# Reading a nanobody interface with a DUF1488 protein

The target is a DUF1488 domain-containing protein from Cohaesibacter: MGLVFPNQTCNVDEDTGIIRFSGYDGLMEIRFSMTFETLDHLMKAHDEERQPHRQAFENLRSRIQNAAMRAYSRTRKSFYRLGLDSNF

The starting binder is a nanobody (VHH): QVQLVETGGGLVQPGGSLRLSCTASGFDEGNGIMNWVRQAPGKGLEWLSLILVGNGFTSYADSVKGRFTISRDNAKNTLYLQMNSLQPDDTAVYFCARIEFNYFTGIPRGAVHWGQGTQVTVSS

Folding the sequences together gives this model.
């Protein structure tokens, strides 16, 4: 049973520079975060135009969600940080 | 106020079929995860199936895959569980449950919402 992502957007915390989103395994919330720096790197790596972080997340959503699903499949936790060492 | 109401439970013979309904009110349209969960006598909760309200994606527990089908009528805001090939160990109280999200952020808006449950009994 894999994660589902019920909302295709994210929480953008401008004060901390962190993007948060959630997936679900049944009724269990699995929380994910990534820094602006990680998202900026991902934007550059995939030739995305410079854009607000929410829009960038949405444009790169499938890559980010796939990395989240891989992280969850390797080690079952309720919280994950996706960093530059994640395989997007 | 939010509300979930299950109907459609009852007595059915082994091998039979039954369709459960869950009517939702007071929830944001287009967001959320609708779930079916059951509790057999003296047992814990067993998650069965989900459907995403937004795009209709479905998933099933291995124990019911191929026999149960989750679906939703968007116009009536009603969730269904079609149960086929029922056996005595499917006897349980069946609950619908909904997880709701903030429309703009995607962050969950509190605890899981539960219906009252409907009894399904499979017996000759």
């Amino acid at each position: 049973m894999g994660l589902v992502f019920p909302n295709q957007t994210c929480n953008v915390d401008e004060d901390t520079g962190i993007i948060r989103f959630s997936g679900y395994d049944g009724l269990m919330e699995i929380r994910f975060s990534m820094t602006f720096e990680t998202l900026d790197h991902l934007m550059k790596a995939h030739d995305e135009e410079r854009q607000p972080h929410r829009q960038a997340f949405e444009n790169l959503r499938s890559r980010i969600q796939n990395a989240a699903m891989r992280a969850y499949s390797r080690t079952r936790k309720s919280f994950y940080r996706l960093g530059l060492d994640s395989n997007f | 106020q939010v509300q979930l109401v299950e109907t459609g439970g009852g007595l059915v013979q082994p091998g039979g079929s039954l369709r459960l309904s869950c009517t939702a009110s007071g929830f944001d349209e287009g967001n959320g995860i609708m779930n079916w969960v059951r509790q057999a006598p003296g047992k814990g909760l067993e998650w069965l199936s989900l459907i995403l309200v937004g795009n209709g994606f479905t998933s099933y527990a291995d124990s019911v895959k191929g026999r149960f089908t989750i679906s939703r009528d968007n116009a009536k805001n009603t969730l269904y569980l079609q149960m086929n090939s029922l056996q005595p160990d499917d006897t349980a109280v069946y609950f619908c449950a909904r997880i709701e999200f903030n429309y703009f952020t995607g962050i969950p808006r509190g605890a899981v919402h539960w219906g009252q449950g409907t009894q399904v009994t499979v017996s000759s």

The site on the target combines loop residues, including V4, P6, N7 and L27, with strand residues such as N11, Y24 and E29. Numbering is sequential along each chain. All structures here are computer models, and the binding outcomes are predicted from them rather than measured.

## The framework edge and the base of CDR3

Problem: How does the starting design respond to L50->K + I107->L, in CDR2 and CDR3?

Solution: Predicted affinity falls, so the start is kept. Binder L50 rests against target V4, while I107 has no stable partner. The mutant cannot be placed reliably, but putting a charge beside a nonpolar patch is a plausible cost.

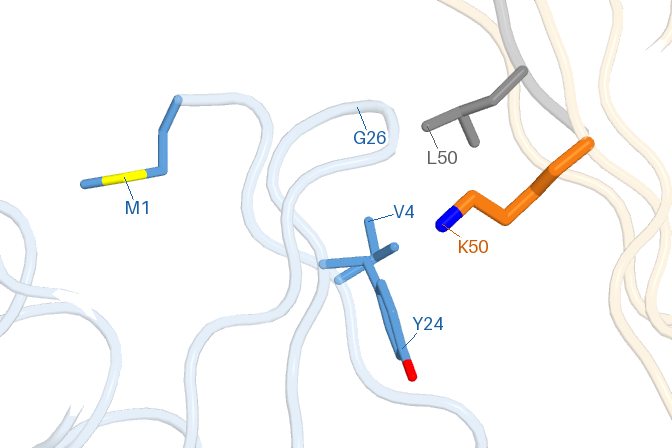
L50->K is shown near target M1, V4, Y24 and G26, with the old side chain gray, the new one orange and target residues blue. These views use one predicted model apiece and draw its polar contacts as dashes; the text goes by what most predictions agree on, which may be fewer bonds.

Problem: What does V112->Y, in CDR3, do alone?

Solution: It is predicted to stabilize the complex greatly, giving the best design so far. Valine makes no lasting contact, whereas tyrosine lies against target L27 and hydrogen-bonds to its backbone. The longer reach apparently outweighs binder I99 losing touch with target Y24 and L27.

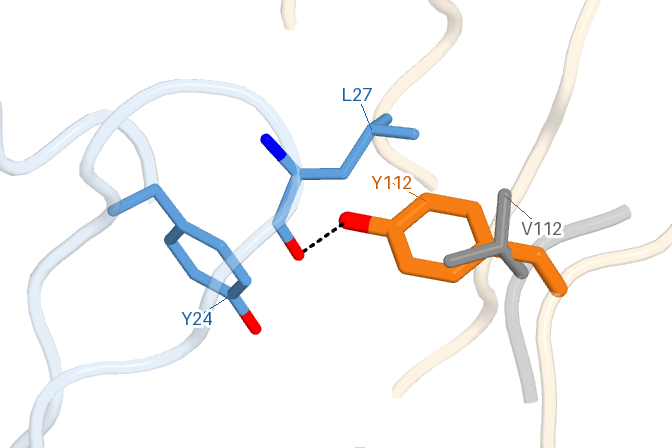
V112->Y is shown with target Y24 and L27.

## Around the target's P6 loop

Problem: With Y112 in place, what follows from I33->H + F57->W, in CDR1 and CDR2?

Solution: The mutant comes out far behind in the prediction and is dropped. Binder I33 touches target P6 and Y24, and F57 covers target V4 and P6. A polar histidine or a bulkier ring may disturb this packing, though the mutant's placement is too uncertain to tell.

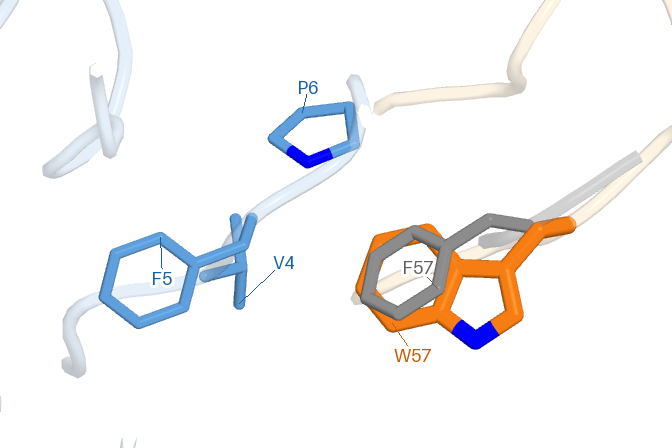
F57->W is shown with target V4, F5 and P6.

Problem: How does L52->M + I107->L, in CDR2 and CDR3, fare?

Solution: Predicted affinity rises sharply, and both mutations are kept. The flexible methionine retains leucine's contact with target P6 and also reaches N7. Binder residue 107 moves from target N11 to F21, and binder N55 gains a hydrogen bond to the target's P6 backbone. Neither mutation can be credited alone.

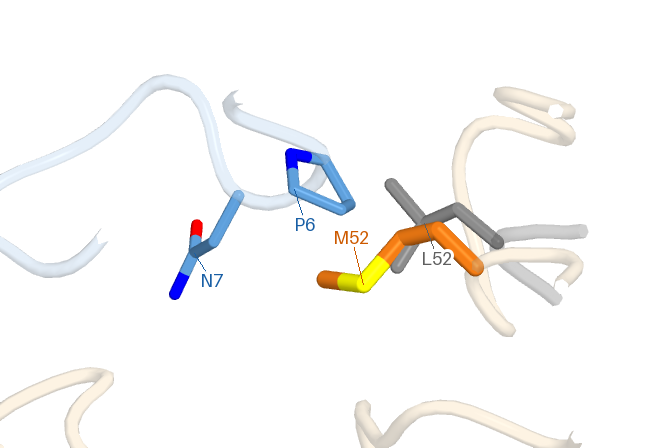
L52->M is shown with target P6 and N7.

## The middle of CDR3 and its neighbors

Problem: What happens with P108->S + Y112->V, both in CDR3?

Solution: The pair is predicted to diminish binding and is set aside. Serine hydrogen-bonds to target E29, which proline simply leans on. Valine, however, only grazes target L27 and loses the backbone bond. Given the earlier single mutation, removing tyrosine is the likelier cost.

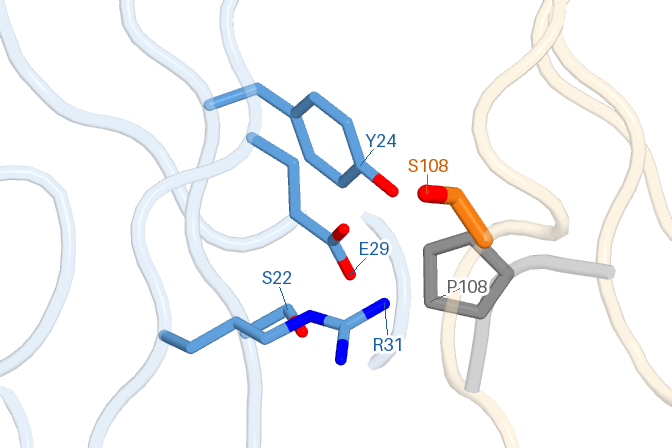
P108->S is shown with target S22, Y24, E29 and R31.

Problem: Where does N55->S + F57->L + L107->Y, spanning CDR2 and CDR3, land?

Solution: It lands far behind the best design so far in the prediction. Serine loses the bond to the target's P6 backbone, leucine holds target V4 but not P6, and tyrosine trades target F21 for N11. The whole binder shifts, and new hydrogen bonds from CDR3 seem unable to offset the looser hold on P6.

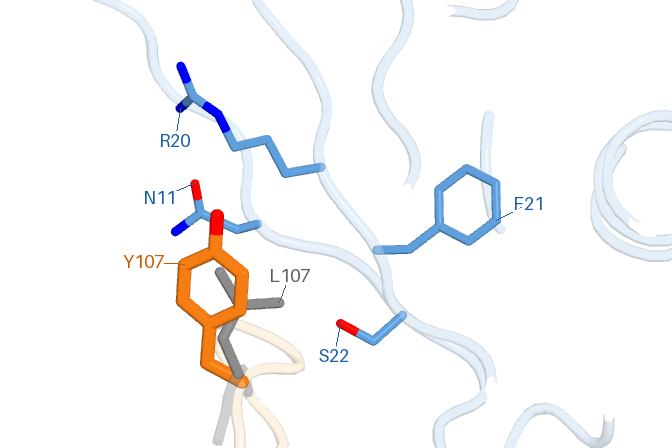
L107->Y is shown with target N11, R20, F21 and S22.

Problem: What is the effect of F57->K + G106->A, in CDR2 and CDR3?

Solution: It is predicted to destabilize the complex severely, and neither mutation stays. Lysine gives up the ring's contacts with target V4 and P6. Alanine touches target N7, T9 and C10 but lacks glycine's backbone hydrogen bond to N7. Either loss could matter.

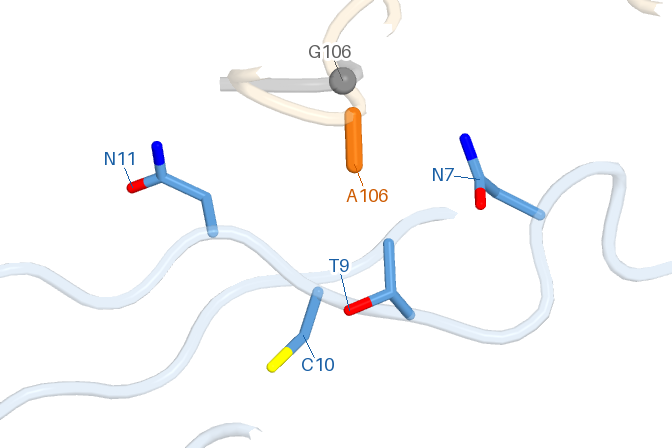
G106->A is shown with target N7, T9, C10 and N11.

Problem: How does N55->D + G106->R, in the same two loops, compare?

Solution: Predicted affinity is about unchanged, so the best design so far stands. Aspartate loses the bond to the target's P6 backbone. Arginine keeps the backbone bond to target N7 and adds a hydrogen bond to T9, but lies against the target's R54, which is also positive. Gains and costs may cancel.

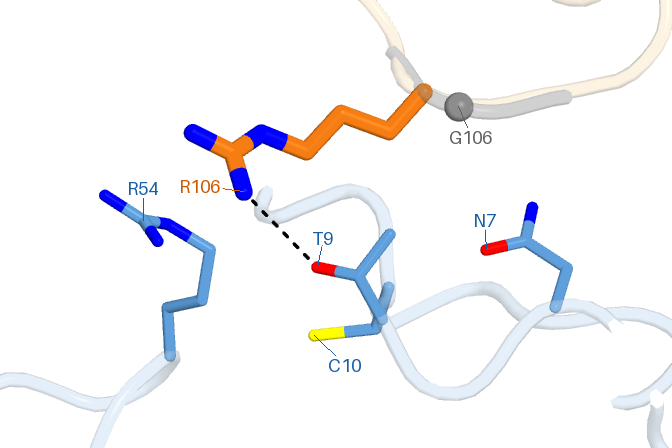
G106->R is shown with target N7, T9, C10 and R54.

Problem: What comes of M52->H + P108->S + R109->N, across CDR2 and CDR3?

Solution: The mutant comes out ahead in the prediction, and all three mutations carry forward. Histidine preserves methionine's contacts with target P6 and N7. Serine turns packing against target E29 into a hydrogen bond. Asparagine brushes target R31, where arginine had no stable contact, and removes a positive charge from that neighborhood. Any of these may contribute.

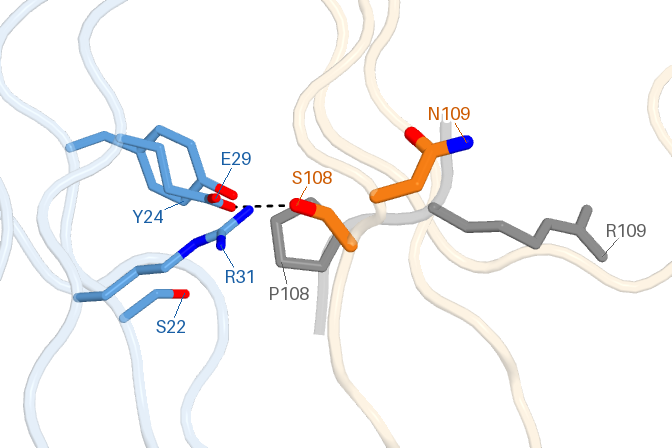
P108->S + R109->N is shown with target S22, Y24, E29 and R31.

Problem: On this new background, what does L50->R + F101->L + N109->R do in CDR2 and CDR3?

Solution: It is predicted to diminish binding and is not kept. Binder R50 still meets target P6 and adds a hydrogen bond to the G26 backbone. Binder residue 101 keeps target N7 but loses Y24, and residue 109 no longer brushes target R31. The new bond may not repay the lost aromatic contact and added charges.

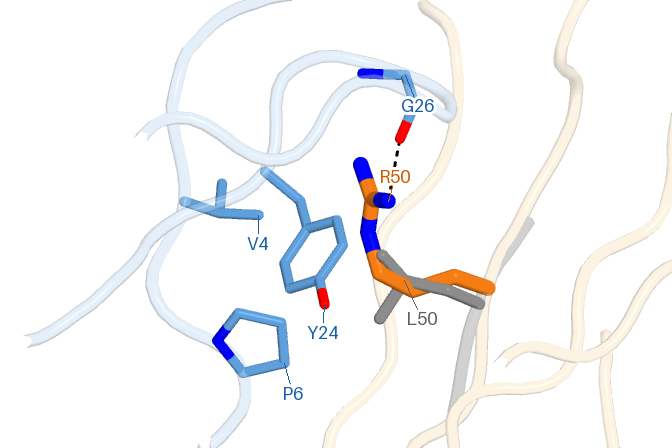
L50->R is shown with target V4, P6, Y24 and G26.

Problem: Which way does T105->V + G110->D, within CDR3, move the design?

Solution: Predicted affinity falls, and the pair is dropped. Binder residue 105 loses its backbone hydrogen bond to target N11, and residue 110 loses its faint contact with target E29 and R31. Aspartate might be repelled by E29 or restrict the loop, but the contacts do not settle this.

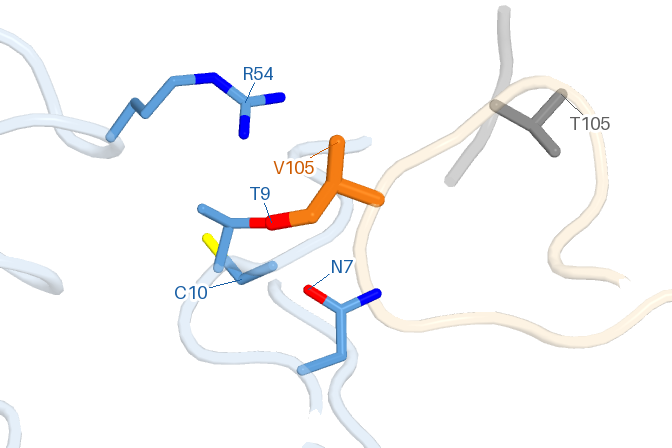
T105->V is shown with target N7, T9, C10 and R54, with the old binder overlaid on the new pose.

## The CDR2 face

Problem: What does H52->V do by itself?

Solution: Predicted affinity drops steeply, so histidine stays. The short, branched valine still touches target P6 but no longer reaches N7. The effect appears to spread, since binder F101 loses target Y24 and binder T105 loses its bond to target N11.

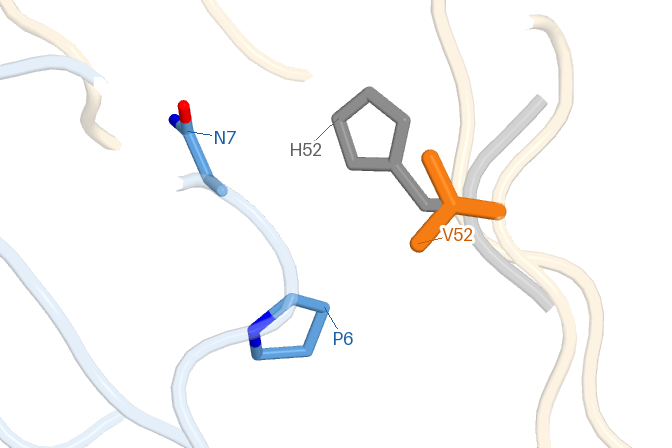
H52->V is shown with target P6 and N7.

Problem: And what about H52->L?

Solution: It comes out behind the best design so far in the prediction, though by less than valine. Leucine also meets target P6 without N7, and binder N55 loses its bond to the P6 backbone. Histidine and methionine both span the two target residues, which suggests that reaching N7 matters more than being hydrophobic.

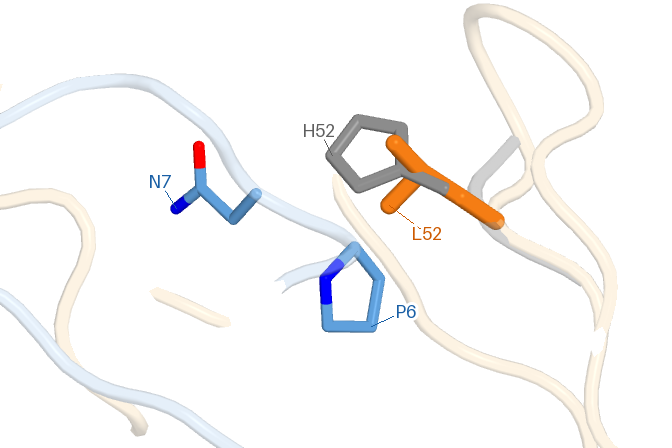
H52->L is shown with target P6 and N7.

Problem: How does F57->K + T105->G, in CDR2 and CDR3, turn out?

Solution: The pair is predicted to destabilize the complex greatly and is discarded. It removes the ring covering target V4 and P6 and alters the residue whose backbone bonds to target N11. No reliable placement emerges, so the new contacts are unknown.

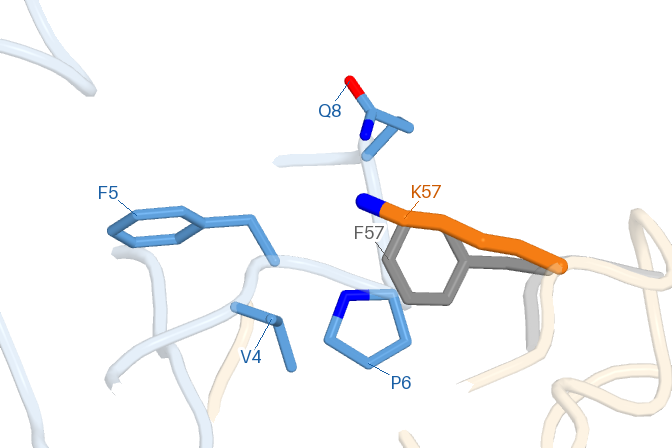
F57->K is shown with target V4, F5, P6 and Q8, with the mutant overlaid on the earlier design's pose.

## Target L27 and the nearby strands

Problem: What is the result of Y112->F, in CDR3?

Solution: It is predicted to diminish binding, so tyrosine remains. Phenylalanine still lies against target L27 but has no hydroxyl to bond with its backbone. Since the side chains differ only by that group, the hydrogen bond probably contributes in its own right.

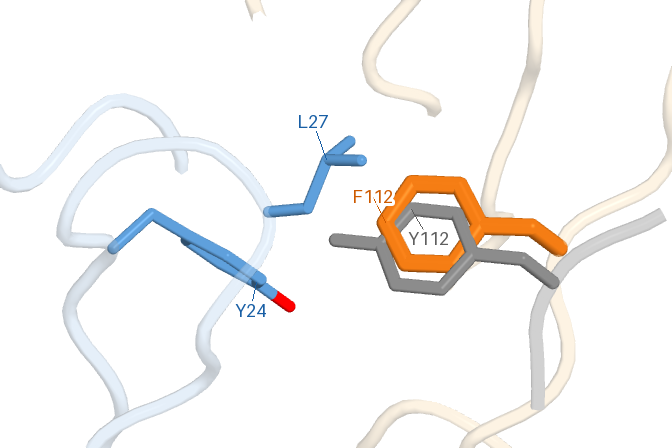
Y112->F is shown with target Y24 and L27.

Problem: How does L107->F + G110->A + Y112->V, all in CDR3, compare?

Solution: The mutant comes out behind in the prediction and is not adopted. Phenylalanine exchanges leucine's contact with target N11 for R20, F21 and R31, while alanine loses glycine's light touch on target E29 and R31. Valine gives up both the packing and the bond at target L27, a loss the new contacts apparently fail to cover.

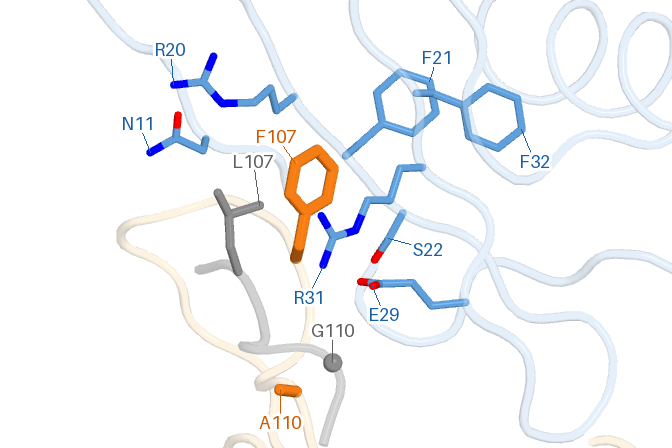
L107->F + G110->A is shown with target N11, R20, F21, S22, E29, R31 and F32.

## The whole interface

The best design overall carries L52->H + I107->L + P108->S + R109->N + V112->Y and comes out far ahead of the start in the prediction, with a confidently modelled interface.

Its sequence is: QVQLVETGGGLVQPGGSLRLSCTASGFDEGNGIMNWVRQAPGKGLEWLSLIHVGNGFTSYADSVKGRFTISRDNAKNTLYLQMNSLQPDDTAVYFCARIEFNYFTGLSNGAYHWGQGTQVTVSS

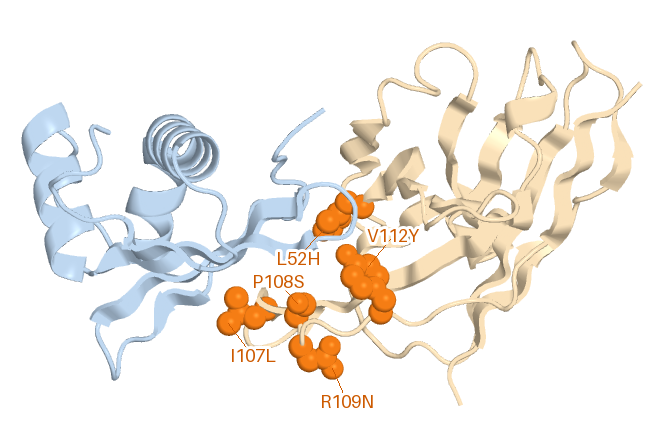
The final complex is shown with the target pale blue, the binder pale orange and the side chains that differ from the start as orange spheres.

The predictions favor a binder that holds two target loops. At target L27, they favor tyrosine at binder position 112, with a ring for packing and a hydroxyl for the target backbone, alongside binder N35, V37, W47 and W114. At target P6 and N7, they favor a side chain at binder position 52 that reaches both, as histidine does. Single mutations support both preferences.

The remaining evidence comes from combined mutations and is less certain. It favors nonpolar binder residues I33, L50 and F57 around target P6, binder N55 bonding to that proline's backbone, and aromatic F101 against target Y24. Along CDR3, the favored design uses the backbones of T105 and G106 to bond with target N11 and N7, and the small polar S108 to bond with target E29.

The predictions argue against valine or leucine at binder position 52 and against losing the tyrosine at 112. Replacing F57 or placing a positive charge at 50 also looks risky, since every mutant that does so is predicted to bind more weakly, even when it gains contacts elsewhere.